Side-chain recognition on a glutamine amidotransferase subunit

A tyrosine on a helix near the amino terminus is the most distinctive residue of this site, offering a partner both a broad aromatic face and a hydroxyl group. It belongs to the target, bacterial anthranilate/aminodeoxychorismate synthase component II, a subunit that releases ammonia from glutamine. The starting binder was a minibinder of 85 residues. All structures here were computed, and every effect on binding reflects a prediction model's judgement of the interface, with nothing measured.

Target sequence: MPTLLVIDNYDSFTYNLVQMFMCYDLEIRVHRSDQISLDQVAGLSPDYILISPGPRDPKHAGISKDLIRACYRNVPILGICLGMQCINEVFGGRTIRSTVPTHGKTSLVFHRNQSLFTDMPTPFSAARYHSLTVAPAAYALAEDLKITGRTEDGTIMGISHKHHPLHGLQFHPESFLTEKGFTMIDSFLQLGPLKTVRKGETRRRCTPTDPAVRGEDRDIKQAGAC

Starting binder sequence: MEKELSEEEITTIMKVFQNYFNRTQLKGKPPSLKDLLKEVRKHFKEFGYPPVPEYYINEERLKKILEKHADKFPYKEEFKKILKQ

The predicted pose of the binder on its target:
């Protein structure tokens, strides 16, 4: 059973993310970002890494940036909100104040069906809970990173590494308000050992209270779009 | 005088509710309205924009939000336990 390592940056929503991944055939290990070392991560040999949202900035994200630097070439990494900001900083970018701070709202994400958005409609609605965003370095955009999605006003909502399985989302795929959140998680897990596992065959809809499986409304509508 | 919570603030509180119930269920702990209040206040203190005064988030308001939006959550039994507190 493949292992997902979750780096918890003390976020209010980490267990919503955990519940989402529990819908897949994964062994899930959750560690606080300041309570695990790189040596311990190496000993775990995770097949996937998730870097959670968090309340502060990448300077206060514990092991998150060091883990990205050490593992991004070999292990699929998904960074959510603060986790995306950590990815950006590893490649020389800055975390900046959002021009439109957004908490508990949705925005439309426009994209070109790249990376985690391959099977997503464009635009799609996504839940946002952030006052900080990313400003990538120009040299990083030339060599290492690409912007995969934006809001209409230009806020960066997704980044990916051009050559390695490293992805960041500024929005919350685990939220009720994010359209087709599981579709993006499927795309991420395809980068590792679960490439051929269909979500519908071994996991039906998931809800937070249904340990084997079922959200009654969200996933049926998303699955029906296929 | 008394500020009404915006749709955005209510949506955020509901997501914090979801996370709290997921955590307590996974850890085998009974849900507590007092602890739920602490989680919501912590979230708004750390992430709020604009800041929401701590006294504006209280047990009475959380109960009202839970009651109004209970049909949007698969936590009906957990809601009943919280509402009895």
């Amino acid at each position: 059973m493949p292992t997902l390592l979750v780096i918890d940056n003390y976020d209010s929503f980490t267990y919503n993310l955990v519940q989402m991944f529990m819908c897949y055939d994964l062994e899930i290990r959750v560690h606080r970002s300041d309570q695990i070392s790189l040596d311990q991560v190496a000993g775990l040999s995770p097949d996937y890494i998730l870097i959670s949202p968090g309340p502060r900035d990448p300077k206060h994200a514990g092991i998150s940036k060091d883990l990205i630097r050490a593992c991004y070439r070999n292990v699929p990494i998904l960074g959510i909100c603060l986790g995306m900001q950590c990815i950006n900083e590893v490649f020389g970018g800055r975390t900046i104040r959002s021009t439109v701070p957004t908490h508990g709202k949705t925005s439309l994400v426009f994209h070109r069906n790249q990376s985690l958005f391959t099977d997503m409609p464009t635009p799609f609605s996504a839940a946002r809970y952030h006052s900080l965003t990313v400003a990538p370095a120009a040299y990083a955009l030339a060599e290492d990173l690409k912007i995969t999605g934006r809001t209409e006003d230009g806020t960066i909502m997704g980044i990916s590494h051009k050559h390695h399985p490293l992805h960041g989302l500024q929005f919350h795929p685990e939220s009720f308000l994010t359209e087709k959140g599981f579709t993006m998680i499927d795309s991420f897990l395809q980068l590792g050992p679960l490439k051929t596992v269909r979500k519908g065959e071994t996991r039906r809809r998931c809800t937070p209270t249904d340990p084997a499986v079922r959200g009654e409304d969200r996933d049926i509508k998303q699955a029906g779009a296929c | 005088m008394e500020k009404e919570l915006s749709e955005e603030e209510i949506t955020t509180i509901m997501k914090v509710f979801q996370n709290y119930f997921n955590r307590t269920q996974l850890k085998g702990k009974p849900p507590s309205l007092k602890d739920l209040l602490k989680e919501v206040r912590k979230h708004f203190k750390e992430f709020g924009y604009p800041p929401v005064p701590e006294y504006y988030i209280n047990e009475e308001r959380l109960k009202k939000i839970l009651e109004k939006h209970a049909d949007k959550f698969p936590y009906k039994e957990e809601f009943k336990k919280i509402l009895k507190q």

In the starting model, the binder's first helix ran from Gly104 and Lys105 of the target, past Phe13 and the loop around Glu174, to that tyrosine, Tyr15, and nearby Met22. The second helix met the target's Ser12, Phe13, Gly54 and Pro55. Each variant carried one edit and was compared with the baseline, the best design up to that point.

The first variant changed Phe47 to Leu in the binder's second helix, and it came out far behind in the prediction. The phenylalanine had rested on Gly54 and Pro55 of the target, whereas with leucine the model could not place the binder reliably. Glycine and proline present a shallow surface that suits a flat ring, and a shorter, branched side chain probably covered it poorly. Phe47 was kept.

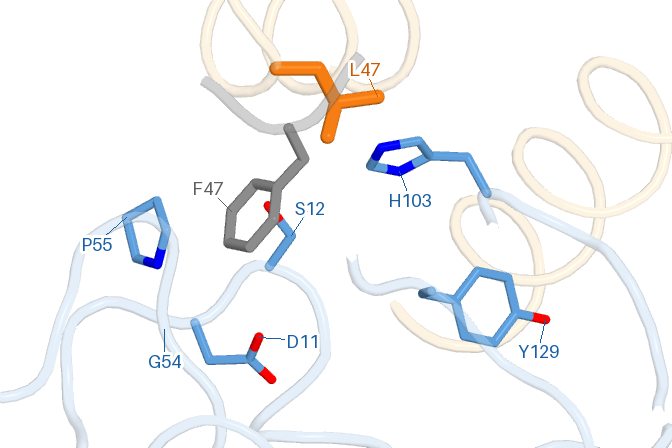
Phe47 to Leu near the target's Gly54 and Pro55, with the old side chain in gray, the new one in orange and target residues in blue. The close-ups each come from a single predicted structure, whose polar contacts are dashed; the text goes by what most predictions agree on, which may be fewer bonds.

Changing Asn22 to Ala in the first helix left the modelled interface about as good as before. The asparagine had touched the target's Tyr15, Gln19 and Pro208 and hydrogen bonded to Asn16, while alanine reached only Gln19. The binder also shifted, so that its Lys15 lost its links to the target's His172 and Glu174 and met Phe176 instead. The new pose may have compensated for the missing contacts. With no clear gain, the edit was set aside.

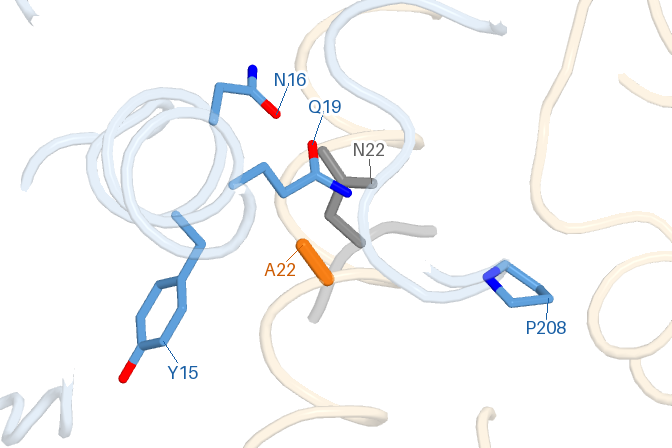
Asn22 to Ala beside the target's Tyr15, Asn16, Gln19 and Pro208.

The edit Glu8 to Val, near the start of the same helix, was predicted to destabilize the complex. Glutamate had lain against the target's Gly104 and Lys105 and formed a salt bridge with the lysine. The valine variant had no dependable pose. Valine is short, uncharged and less comfortable in a helix, and any of these traits could have contributed. The baseline retained Glu8.

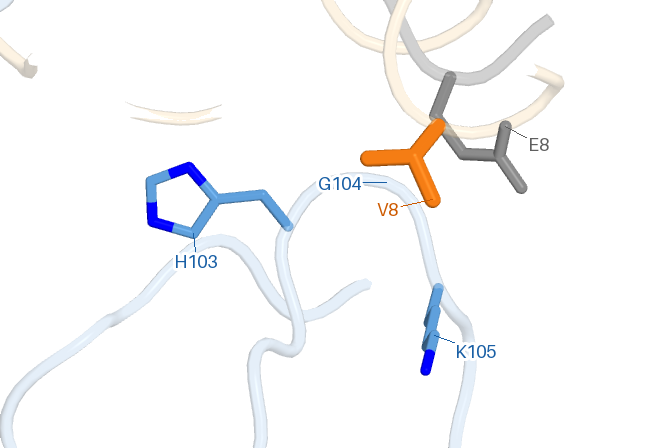
Glu8 to Val next to the target's His103, Gly104 and Lys105.

With the binder's Lys15 changed to Trp, predicted affinity was essentially unchanged. Lysine had lain among the target's Phe13, Tyr129 and Ser175, with a hydrogen bond to His172 and a salt bridge to Glu174. Tryptophan still packed against Phe13, Tyr129, His172 and Ser175 but gave up the polar bonds, and the binder's His43 lost its hydrogen bond to the target's Ser12. Added nonpolar surface may have offset these losses, suggesting that the pocket did not require a charge. The edit was not adopted.

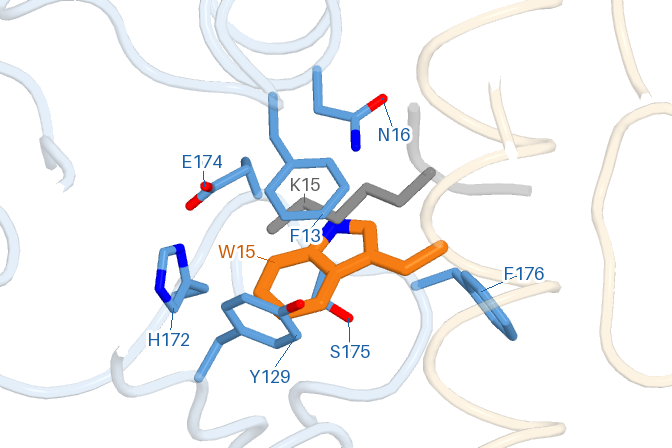
Lys15 to Trp among the target's Phe13, Tyr129, His172, Glu174 and Ser175.

Next came Gln18 to Tyr, one turn farther along the helix, which was inferior by the score. Glutamine had packed against the target's Asn16 and Pro208, and with tyrosine the binder's placement became uncertain. A rigid ring may have been too bulky for a space that a flexible chain could occupy, although no trustworthy contacts were available to confirm this. Gln18 stayed.

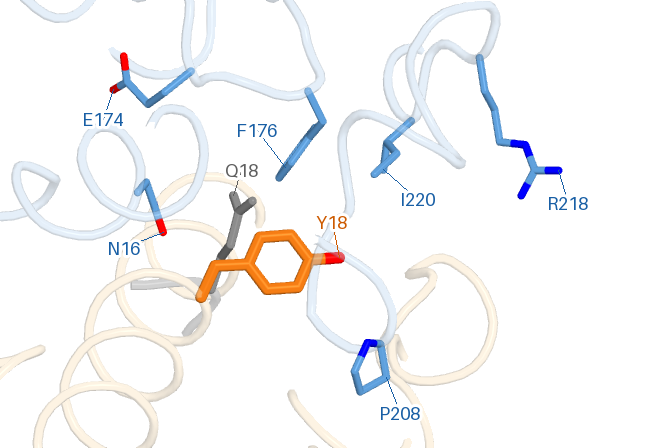
Gln18 to Tyr in the vicinity of the target's Asn16, Phe176 and Pro208.

When Leu26 was changed to Ile, toward the end of the first helix, the modelled interface improved greatly. Leucine had touched both Tyr15 and Met22 of the target, while isoleucine touched only Met22, so the contacts do not explain the gain. The two side chains are equal in size, but isoleucine branches closer to the backbone. That shape may have seated the helix better or left more room for the target's tyrosine. This variant became the baseline.

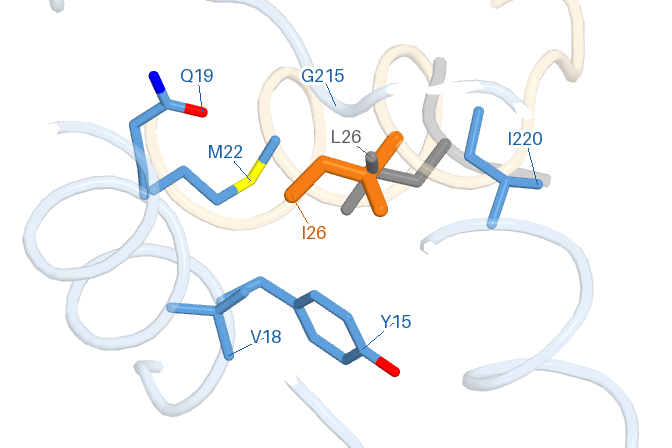
Leu26 to Ile beside the target's Tyr15, Gln19 and Met22.

On that background, Lys27 to Tyr was expected to enhance affinity. The lysine had only grazed the target's Tyr15. The new tyrosine packed against Tyr15, Gly215 and Asp217, and it hydrogen bonded to Tyr15 and to the backbone of Asp217. Elsewhere, the binder's Tyr49 picked up a contact with the target's His103. A ring tipped with a hydroxyl can supply packing and hydrogen bonding together, which plausibly turned a marginal position into a useful one. Tyr27 was carried forward with Ile26.

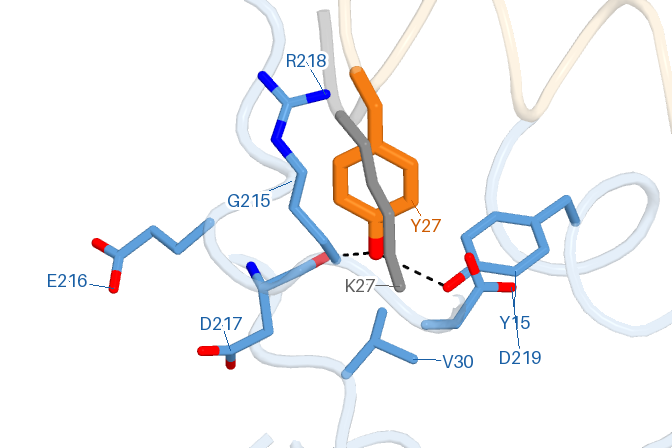
Lys27 to Tyr with the target's Tyr15, Gly215 and Asp217.

The following variant changed the binder's Glu8 to Lys and was predicted to destabilize the complex severely. In this baseline the glutamate packed on the target's Gly104 and Lys105, though without the earlier salt bridge. Lysine made only glancing contact with His103 and Gly104. Repulsion from Lys105 is a likely cause, and it fits the order of the outcomes, in which removing the negative charge was costly and reversing it more so. Glu8 remained.

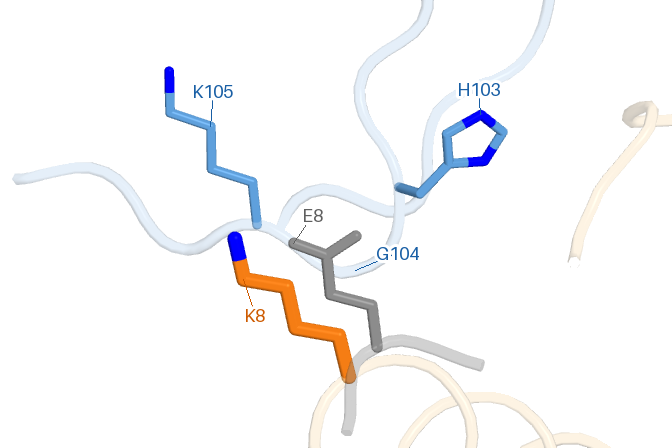
Glu8 to Lys near the target's His103, Gly104 and Lys105.

The binder's Lys15 was then changed to Met, and this variant came out ahead in the prediction. Methionine kept the packing against the target's Phe13, Tyr129, Glu174 and Ser175 and the backbone hydrogen bond to Asn16, and it added Phe176. The lysine's bonds to His172 and Glu174 disappeared, as did a contact between the binder's Val16 and the target's Phe13. Burying a charge carries a cost that those bonds may not have repaid. Since tryptophan had only matched lysine, the advantage probably lay in a slender, flexible chain as well as in nonpolar character. Met15 joined the baseline.

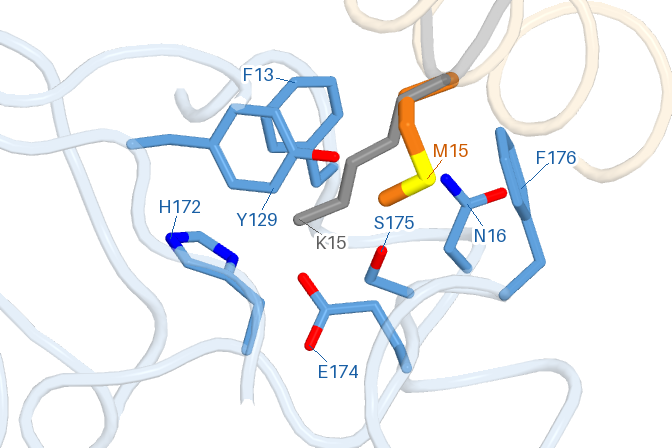
Lys15 to Met among the target's Phe13, Tyr129, Glu174, Ser175 and Phe176.

Replacing the binder's Phe47 with Tyr made no appreciable difference to the prediction. The ring still lay on the target's Gly54 and Pro55, the new hydroxyl hydrogen bonded to Asp11, and the binder's Val16 regained contact with the target's Phe13. An exposed hydrogen bond often gains little, because it replaces bonds to water. Taken with the leucine result, this pointed to the ring as the important feature. The baseline kept phenylalanine.

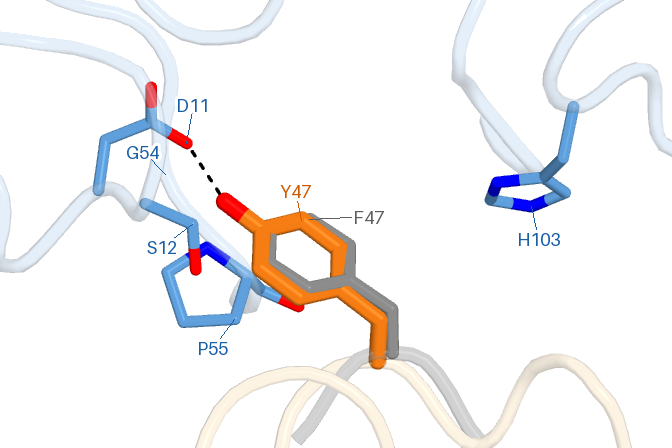
Phe47 to Tyr beside the target's Asp11, Gly54 and Pro55.

For Thr11 to Asn, in the first helix, the variant and the baseline finished about level in the prediction. Threonine had packed against the target's Phe176 and Leu177. Asparagine kept Leu177, lost Phe176, and reached Gly104, hydrogen bonding to its backbone. One modest interaction seems to have been traded for another, and Thr11 was left in place.

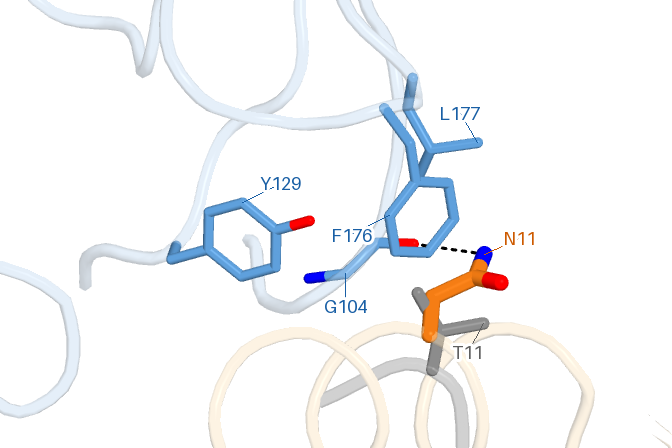
Thr11 to Asn between the target's Gly104, Phe176 and Leu177.

Shortening the binder's Asn19 to Ser had little effect on expected affinity. Asparagine had hydrogen bonded to the target's backbone at Ser12, Thr14, Tyr15 and Asn16, where a loop turns into a helix, and packed on Ser12, Phe13 and Tyr15. Serine kept the bonds to Ser12 and Tyr15, the packing on Phe13, and the bond from its own backbone to Asn16. A small polar group apparently satisfied enough of this exposed backbone. Asn19 was retained.

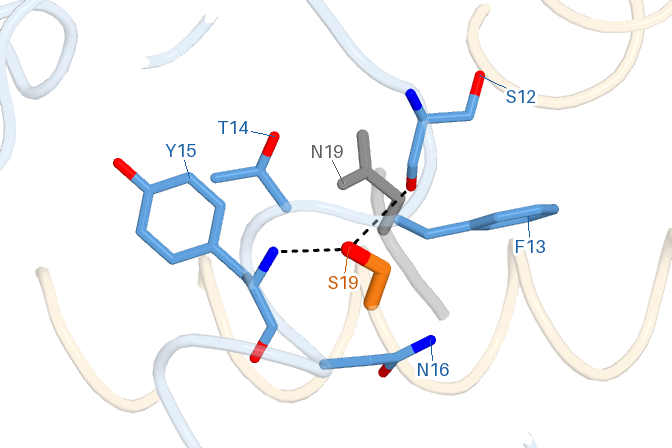
Asn19 to Ser against the target's Ser12, Phe13, Thr14, Tyr15 and Asn16.

With the binder's Tyr27 changed to Asn, the modelled interface deteriorated. Tyrosine had hydrogen bonded to the target's Tyr15 and packed against it and Asp217, whereas asparagine merely brushed Gly215 and Glu216. Polarity alone was evidently insufficient. Asparagine lacked the reach, and the original lysine had length but no ring, so the combination in tyrosine probably mattered. Tyr27 stayed.

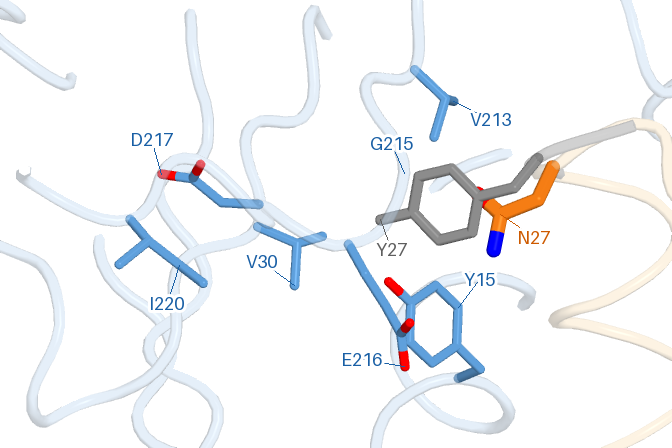
Tyr27 to Asn near the target's Tyr15, Gly215, Glu216 and Asp217.

The edit Arg23 to Leu, also in the first helix, was expected to reduce affinity sharply. Arginine had packed on the target's Tyr15 while sitting close to the like charge of the target's Arg32. Leucine removed that potential repulsion, yet the model found no convincing arrangement for the complex. The long chain and flat, positive tip of arginine pair well with aromatic rings, and this may have outweighed the nearby charge. Arg23 was kept.

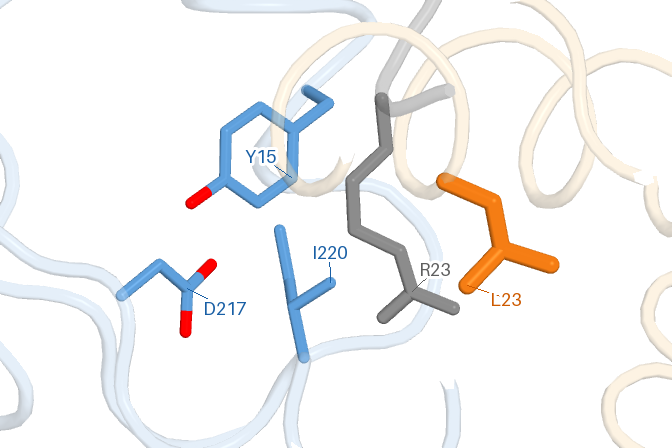
Arg23 to Leu near the target's Tyr15 and Asp217, with the variant laid onto the earlier design's pose.

Changing the binder's Gln18 to Glu neither raised nor lowered predicted affinity to any clear degree. Both side chains packed on the target's Asn16, and the binder's Val16 again came into contact with the target's Phe13. The two residues have nearly the same shape, so this result and the tyrosine result together suggested that size mattered more here than charge. Glutamine remained in the baseline.

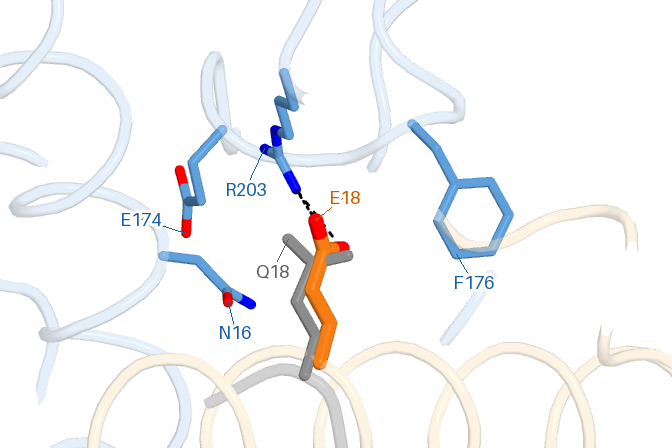
Gln18 to Glu beside the target's Asn16, Glu174 and Phe176.

The variant that changed the binder's Asn19 to Leu fell far behind in the prediction. The asparagine had been bonded to the target's backbone from Ser12 to Asn16, and with leucine no reliable pose emerged. Leucine is similar in size, but its side chain cannot form hydrogen bonds, so it would probably shield those backbone groups from water without giving them a partner. That reading also fits the tolerance of serine. The edit was discarded.

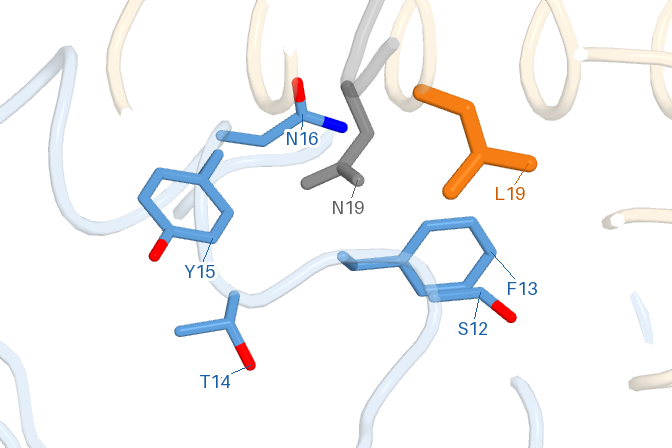
Asn19 to Leu near the target's Ser12 to Asn16, with the variant laid onto the earlier design's pose.

The best design overall therefore combined Leu26 to Ile, Lys27 to Tyr and Lys15 to Met. It was far superior to the starting binder by the score, and its interface was predicted with confidence.

Final binder sequence: MEKELSEEEITTIMMVFQNYFNRTQIYGKPPSLKDLLKEVRKHFKEFGYPPVPEYYINEERLKKILEKHADKFPYKEEFKKILKQ

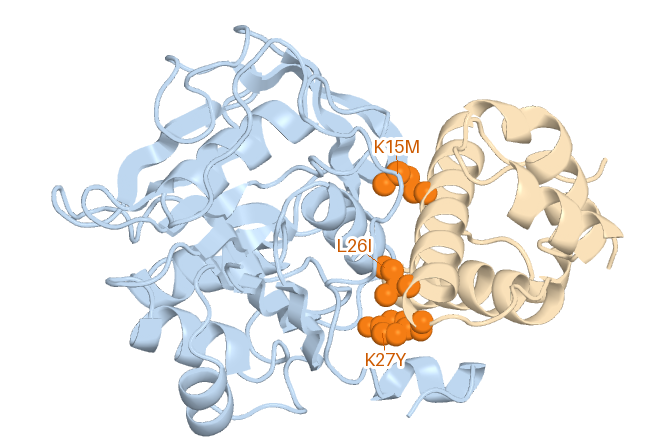
The whole final complex, with the target in pale blue, the binder in pale orange and the side chains that differ from the start as orange spheres.

For this target, the predictions favor a helix that surrounds the target's Tyr15 with arginine at binder position 23 and tyrosine at 27, while isoleucine at 26 meets the target's Met22. They favor a small hydrogen-bonding residue, asparagine or serine, at binder position 19 against the target backbone, and a flexible nonpolar methionine at 15 among the target's Phe13, Tyr129 and Phe176. Glutamate is preferred at binder position 8, beside the target's Lys105, and an aromatic ring at 47, over the target's Gly54 and Pro55. Binder positions 11 and 22 tolerated the changes tried, and 18 accepted glutamine or glutamate. The computed results argue against leucine at binder positions 19, 23 and 47, valine or a positive charge at 8, a bulky ring at 18, and a short polar side chain at 27.